# A minibinder for an FGGY-family carbohydrate kinase

The starting design is an 83-residue minibinder set against an FGGY-family carbohydrate kinase from Pseudoramibacter alactolyticus. Its first and third helices and its first strand rest on the target's helices, while its second strand runs alongside a target strand, joined to it by backbone hydrogen bonds.

Target sequence: MTADTNQATLWRAVLEAIGYEYMGVTDTYRTGSVDLSQITVTEGGSRSDLWNQIKADMLDSMVTTLQKSGGAVMTNVVIAAYAVGDITDLKGAFDTWLAVKKVYKPNPENTAYYRKIYNMRTKLIHEEMQSSFNLLEKIRNEKI

Starting binder: SFPSLTRAAAIGTLLALTEDPEERRRIYREGLREARREGDDARAAVIRQHYDLARSGMVILAALLEDDDGRVTLIISLGPRSR

The predicted pose of the binder on its target:
């Protein structure tokens, strides 16, 4: 393994750790009362094909980059304005100024891989917390 | 439901954009109180998730969009980093 290979592997692992946080958010939305047809992640300014593809694969969703510099800022302004009620037609606002540069589509095989790892990771964390709680109760009851 | 999750996404967006921890906590508590009054566990869970991410410094804005075919899309946009 070269130094460049080790750095690339470490960088990918950091990106994947961030991606697992996003999966937590999207899973919570998906388990709500609404059947989501798709999840689209819009991210302007990102020049990393690797990071954009990883996000698409992990979230099982399209990731969109924008033509214009500052497009992510405009997307954020629109979503924020919609959140406070200043905009009531999100679709119309979205269509008026969003110019797509590139779309990253999920690879089903990679999506399945990340889902398997995420499920194992979540199960391990849950079991570890439960074991720690059980141990603390045991210590208290045994008058250590 | 779509209106419930749209409300949750709006609150989540406000949490991400609020830098003052006291005001963020106030928005969070009011959002949870709304969800509890309606018995809406899904909305509460989404709001909690957004609150935890906002406290960790992640700026994630969210909205729900319904297209002409009635399909619901979750739009997630990454904001500038707060730190």
């Amino acid at each position: 393994m070269t130094a460049d290979t080790n750095q690339a592997t470490l960088w990918r692992a950091v990106l994947e750790a961030i991606g697992y946080e996003y999966m937590g958010v999207t899973d919570t939305y998906r388990t709500g009362s609404v059947d989501l047809s798709q999840i689209t992640v819009t991210e302007g300014g990102s020049r990393s094909d690797l990071w954009n593809q990883i996000k698409a694969d992990m979230l099982d969703s399209m990731v969109t980059t924008l033509q214009k510099s500052g497009g992510a800022v405009m997307t954020n302004v629109v979503i924020a304005a919609y959140a406070v009620g200043d905009i009531t037609d999100l679709k119309g606002a979205f269509d008026t100024w969003l110019a797509v540069k590139k779309v990253y589509k999920p690879n089903p095989e990679n999506t399945a891989y990340y889902r398997k790892i995420y499920n194992m990771r979540t199960k391990l964390i849950h079991e570890e917390m439960q074991s720690s709680f059980n141990l603390l109760e045991k210590i208290r009851n045994e008058k250590i | 439901s779509f209106p419930s999750l749209t409300r949750a996404a709006a609150i989540g967006t406000l949490l991400a954009l609020t830098e003052d921890p006291e005001e963020r906590r106030r928005i969070y508590r009011e959002g949870l109180r709304e969800a509890r009054r309606e018995g809406d566990d899904a909305r509460a869970a989404v709001i909690r998730q957004h609150y935890d991410l906002a406290r960790s410094g992640m700026v994630i804005l969210a909205a729900l969009l319904e297209d002409d075919d009635g399909r619901v899309t979750l739009i997630i946009s990454l904001g500038p980093r707060s730190r």

All structures and outcomes here come from computation, and none has been measured. Each variant is compared with the parent, the best design up to that point. Target residues are always identified as such, and all other positions belong to the binder.

## The first strand and the flanking helices

What does A to E at position 62, in the first strand, do?

The modelled interface improves, and this variant becomes the parent. Alanine only grazes target Y29 and I79, whereas glutamate lies against target Y29 and hydrogen bonds to both it and target Y22. Tyrosine hydroxyls are good donors for a carboxylate, which probably explains the gain. The surroundings adjust too: binder H50 gives up its bond to target Y29, and binder Q49 gains bonds to target T28 and the backbone of target G24.

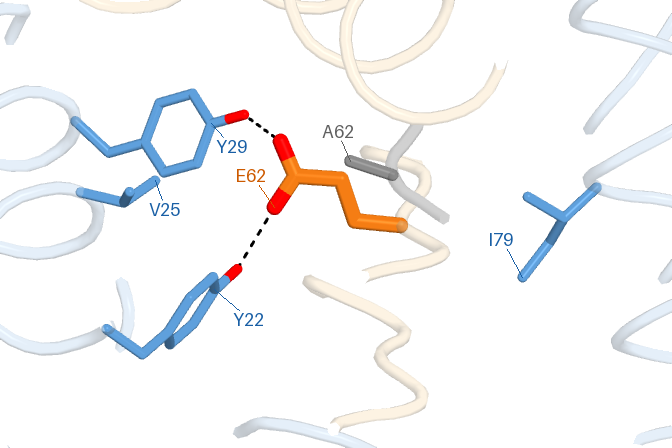
A to E at position 62, with the old side chain in gray, the new one in orange, and target Y22, V25, Y29 and I79 in blue. Each close-up shows one of several predicted models, with close polar atoms joined by dashes; some don't hold up in repeat predictions, and the text doesn't count them.

What about T to Q at position 6 in the first helix, with V to I at position 46 in the third?

The pair ranks better, and both replacements are carried forward. Position 6 still rests on target Y82, and position 46 on target T28 and Y29, while the second strand gains hydrogen bonds to target S37 and Q38. The larger side chains may fill their sites better, but their partners are unchanged and neither can be credited alone.

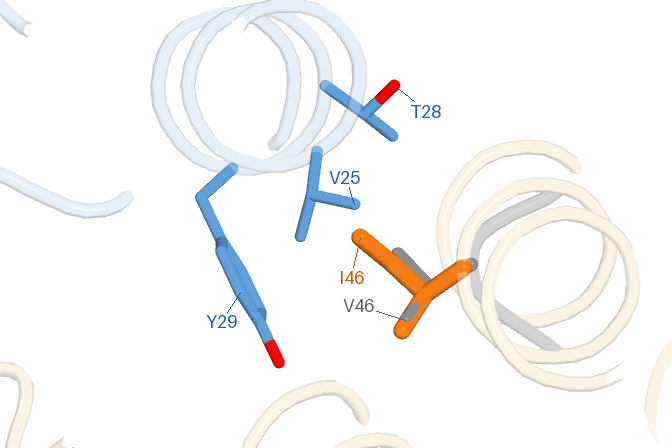
V to I at position 46, beside target V25, T28 and Y29.

## The middle of the second strand

Does I to L at position 76 make a difference?

It is predicted to be tolerated, with about the same rank, so the parent stays. Leucine keeps the contacts with target Y22 and I39 and the backbone bonds to target T40 and T42, though it loses target V41. The site appears to accept either hydrophobic isomer.

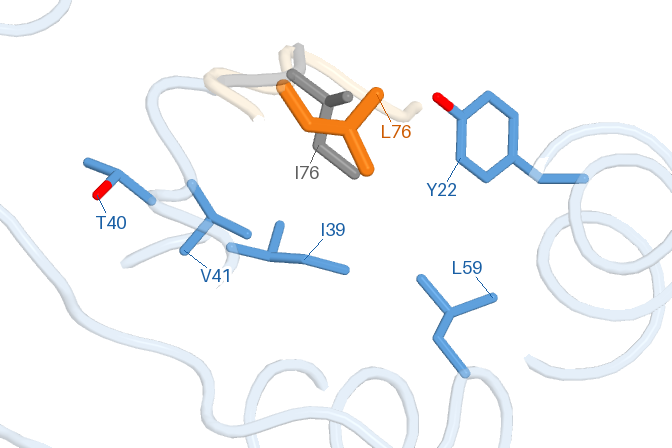
I to L at position 76, among target Y22, I39, T40, V41 and L59.

How does the neighboring replacement, I to H at position 75, fare?

This variant is predicted to bind worse and is set aside. Both side chains touch target T40 and L98, but histidine loses the contact with target I79. A flat, polar ring is probably a poor substitute for a branched hydrocarbon in this largely nonpolar spot.

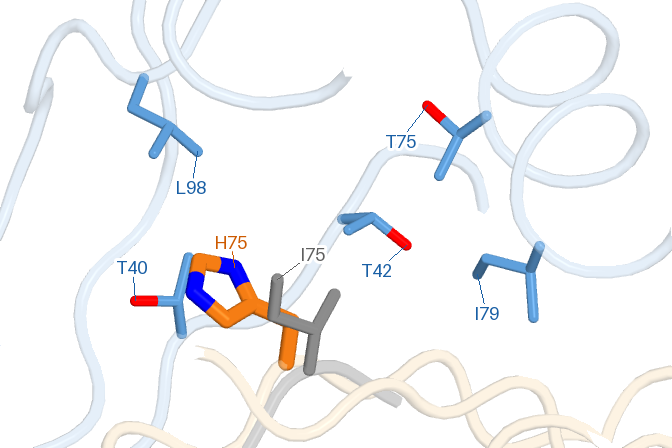
I to H at position 75, with target T40, I79 and L98.

## Around the target's tyrosines

What follows from A to F at position 9 in the first helix, combined with E to L at position 62?

The variant ranks far worse and is dropped. No reliable bound arrangement emerges, so there are no new contacts to inspect. Leucine cannot make glutamate's hydrogen bonds to target Y22 and Y29, and phenylalanine may be too bulky where alanine just brushed target Y29. Either could be responsible.

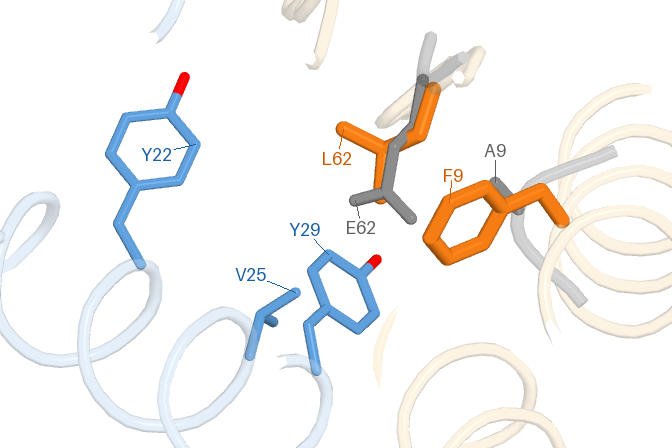
E to L at position 62 and A to F at position 9, near target Y22, V25 and Y29.

How does the first strand take L to R at position 64 together with D to T at position 67?

The combination is predicted to be severely damaging and is not kept. Here too, the binder cannot be placed with confidence. In the parent, L64 lies against target Y29, and D67 has only a marginal contact with target K91. Putting a charge into a hydrophobic contact is a plausible cause, although removing an acid near a lysine could also matter.

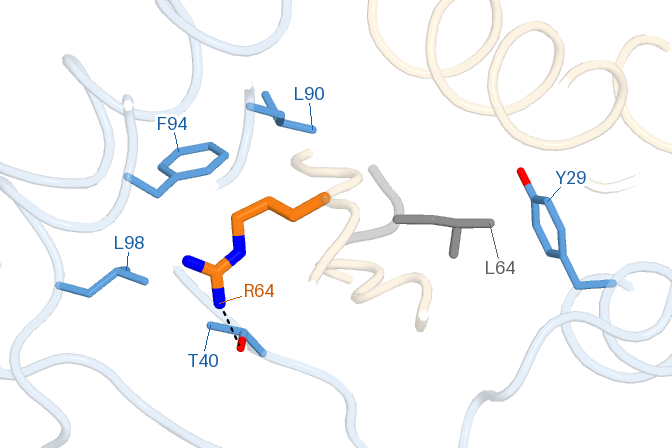
L to R at position 64, with target Y29, T40, L90, F94 and L98.

What happens with A to V at position 9 and A to Q at position 45, in the first and third helices?

The modelled interface deteriorates sharply, and the parent stands. Both replacements turn glancing contacts into fuller ones, valine with target Y29 and glutamine with target T28. Elsewhere, however, L5 loses target G32, L64 loses target Y29, and V72 loses its backbone pairing with target S37. The added bulk may shift the binder, so that local gains come at the expense of the wider fit.

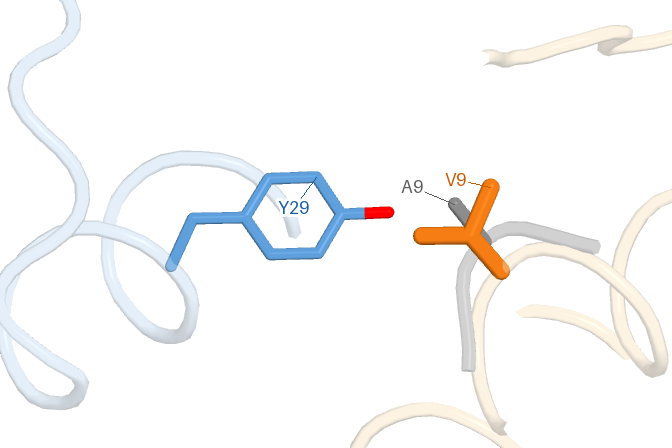
A to V at position 9, next to target Y29.

## Along the strands

What comes of E to A at position 66 in the first strand, plus L to N at position 78 in the second?

Predicted binding is much worse, so neither is retained. Position 66 hardly reaches target K91 in either form. At position 78, leucine's contact with target Y22 and its backbone bond to target E43 give way to a hydrogen bond with target K55. That exchange of hydrophobic packing for a polar contact is the likelier cause, though it is not tested alone.

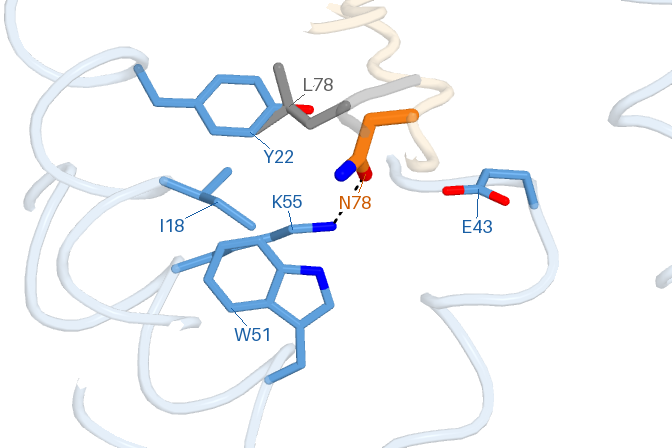
L to N at position 78, among target I18, Y22, E43, W51 and K55.

What if the second strand takes V to H at position 72, I to L at position 76 and P to R at position 80?

Together they are predicted to be advantageous, and all three enter the new parent. Like valine, H72 touches target V34, but it trades packing against target L36 for target D35, hydrogen bonding to that residue's side chain and backbone. Its own backbone now pairs with target S37 and Q38. L76 keeps most of isoleucine's contacts, and position 80 still only skims target I18. Histidine suits this polar loop and is a tempting explanation, since the replacement at 76 was neutral alone, but its contribution is not isolated.

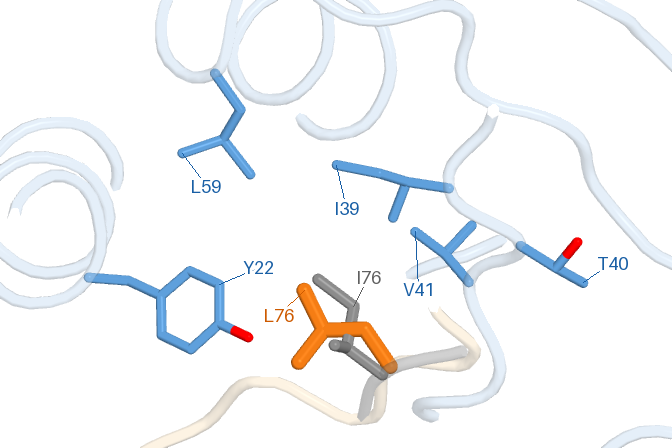
I to L at position 76, shown with target Y22, I39, T40 and V41.

Where do L to A at position 74 and S to L at position 77 leave the design?

It ranks far below the parent, which is kept. A74 preserves the backbone bonds to target Q38 and T40 but loses leucine's packing against target Y22, L36 and I39. Serine at 77 rested on target E43, whereas leucine makes only faint contacts there and with target T42 and N76. The result suggests that strand pairing needs the support of hydrophobic side chains.

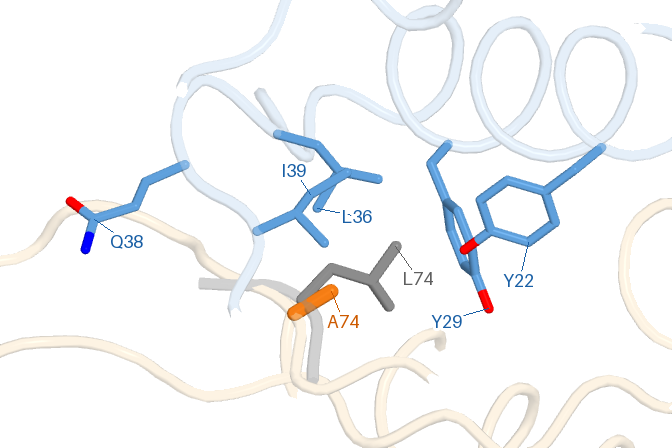
L to A at position 74, with target Y22, Y29, L36, Q38 and I39.

What is the effect of E to R at position 62 alongside L to M at position 76?

The pair is expected to hurt badly and is discarded. Arginine touches target V25 and makes none of glutamate's bonds to the target tyrosines. Methionine keeps the packing and strand pairing at 76, losing an additional backbone bond to target T42. The longer, oppositely charged residue at 62 is the stronger suspect.

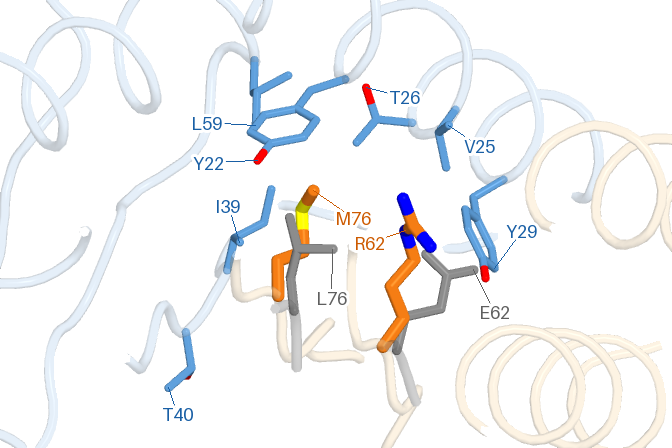
L to M at position 76 and E to R at position 62, near target Y22, V25, Y29 and I39.

## The binder's helices and their surroundings

Does L to F at position 5, early in the first helix, change anything?

The modelled interface is essentially unchanged, and leucine stays. Both side chains lie against target Y29, G32 and V34, so there seems to be room for a ring but no new partner for it.

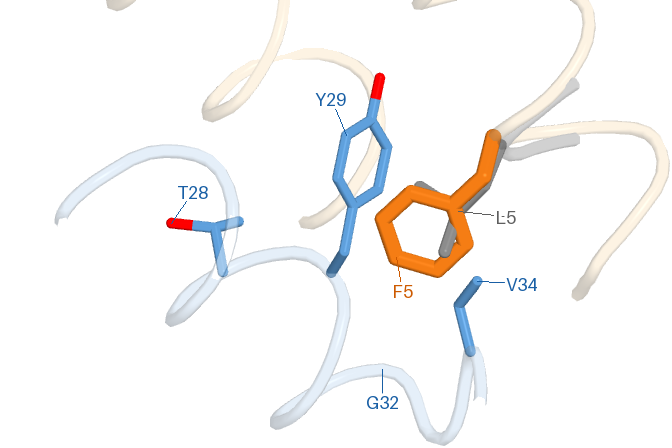
L to F at position 5, beside target Y29, G32 and V34.

And L to W at position 17, farther along that helix?

This one ranks worse and is not adopted. Leucine sits against target A80, while tryptophan loses that contact and merely brushes target N76. Nearby, T13 loses target A83. The large ring may not fit where leucine meets the target helix.

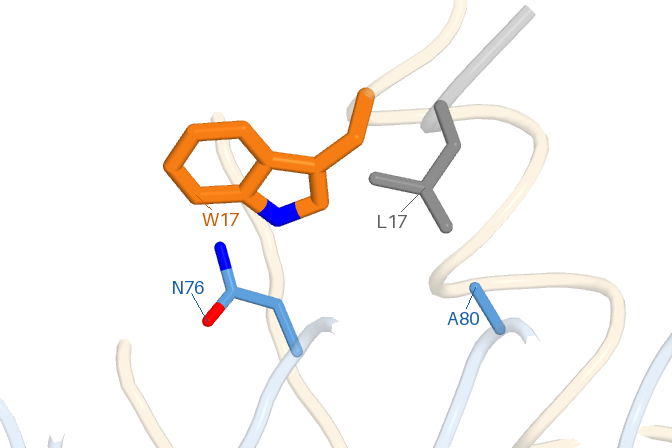
L to W at position 17, with target N76 and A80.

How does the third helix respond to A to D at position 42?

Aspartate is predicted to be tolerated without real benefit, leaving the parent as it is. Alanine is just within reach of target T28 and G32, and aspartate settles against the latter with no other contacts changing. This position probably lies at the rim, where a charge can stay in water.

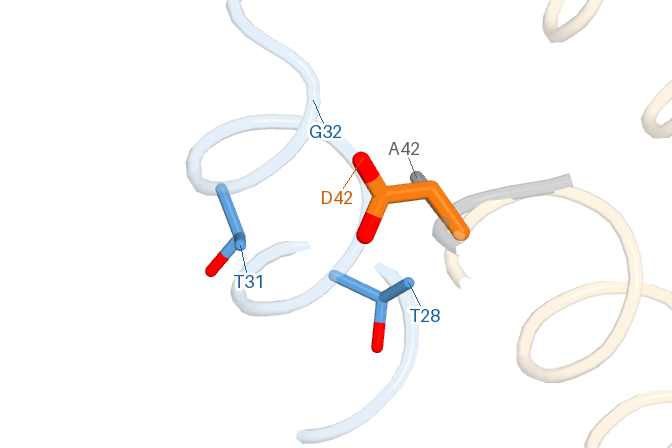
A to D at position 42, near target T28, T31 and G32.

What results from F to W at position 2 in the first helix, paired with E to M at position 62?

The variant is predicted to bind far worse and goes no further. Tryptophan makes fuller contact with target V34 than phenylalanine does. Methionine lies against target V25 and Y29, but the hydrogen bonds to target Y22 and Y29 are gone. Nonpolar contact seems unable to replace them, although an effect of W2 cannot be excluded.

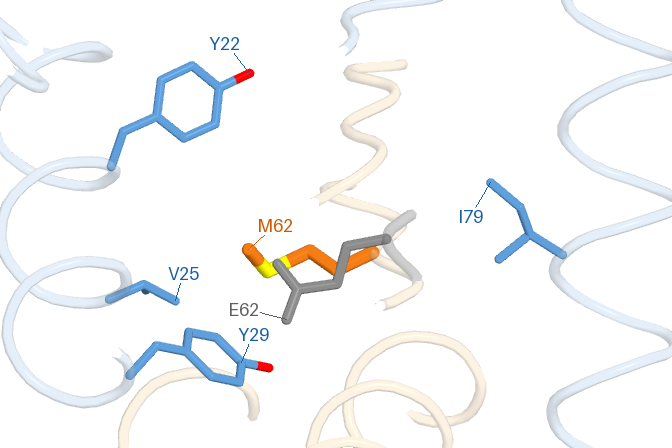
E to M at position 62, among target Y22, V25, Y29 and I79.

What does L to N at position 17 do?

It is expected to hurt, so leucine remains. Asparagine touches and hydrogen bonds to target N76 but leaves target A80. As with tryptophan, T13 loses target A83 and I75 loses target I79, and here the salt bridge from D68 to target K91 also disappears. Both results at 17 suggest that a medium-sized aliphatic side chain helps seat the helix.

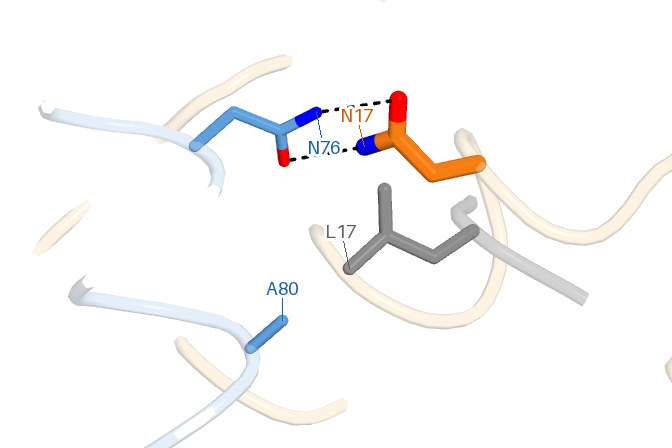
L to N at position 17, beside target N76 and A80.

## Where the strands meet the target's helices

How does L to Q at position 65, in the first strand, turn out?

The modelled interface deteriorates, and the replacement is left behind. Leucine spans target L90, K91 and F94, while glutamine keeps only the lysine. A polar amide presumably offers less to the target's leucine and phenylalanine.

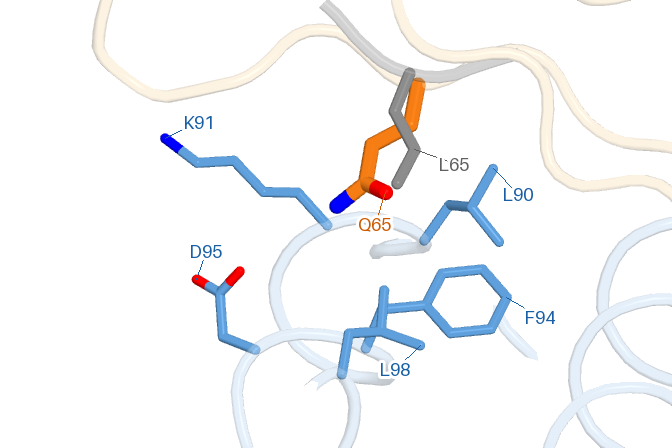
L to Q at position 65, with target L90, K91 and F94.

What about E to A at position 62, L to I at position 76 and L to M at position 78 together?

They rank far worse, and the parent is retained. Alanine gives up the hydrogen bonds to the target tyrosines. I76 keeps its strand pairing but exchanges target I39 for target V25. M78 stays on target Y22 and moves from target I18 and W51 to target E21 and V25, losing the backbone bond to target E43. Undoing the earlier gain at 62 probably contributes, but the other shifts may add to the damage.

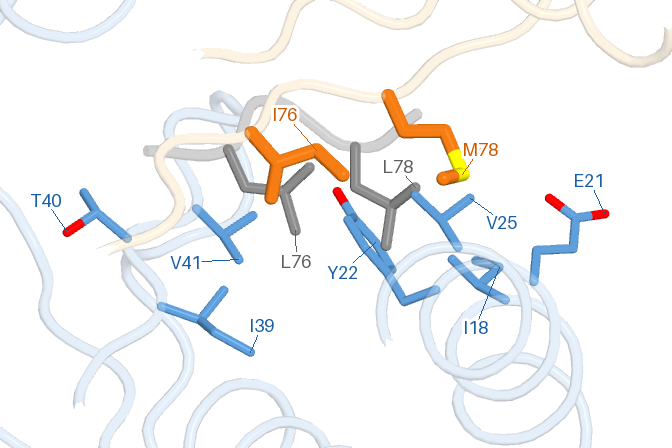
L to I at position 76 and L to M at position 78, near target I18, E21, Y22, V25 and I39.

## The interface as a whole

The best design is the parent formed by the joint replacements at 72, 76 and 80. It differs from the start by Q6, I46, E62, H72, L76 and R80, ranks far better, and has a confidently predicted interface.

Final binder: SFPSLQRAAAIGTLLALTEDPEERRRIYREGLREARREGDDARAAIIRQHYDLARSGMVILEALLEDDDGRHTLILSLGRRSR

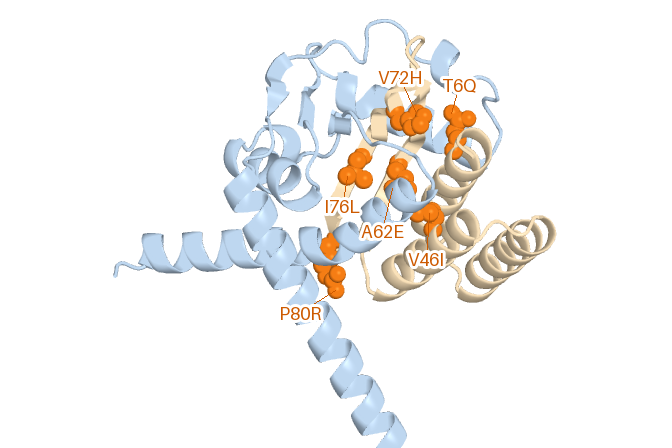
The whole final complex, with the target in pale blue, the binder in pale orange, and side chains that differ from the start as orange spheres.

What does this target want from a binder?

The predictions most clearly favor glutamate at 62, hydrogen bonded to target Y22 and Y29. It helps on its own, and every variant that removes it ranks far worse, though each carries other replacements too. They also favor a second strand paired with the target backbone from S37 to T42 and supported by hydrophobic side chains: leucine at 74 and 78, isoleucine at 75, and either at 76. Leucine is preferred at 17 and 65, and probably at 64. Q6, I46, H72 and R80 are supported only as parts of combinations, while positions 5 and 42 allow some latitude.

The predictions argue against polar residues at the hydrophobic contacts, against trimming position 74, and against extra bulk at 17 or, less certainly, at 9. A new contact or hydrogen bond tends not to pay in these models when it displaces the packing around it.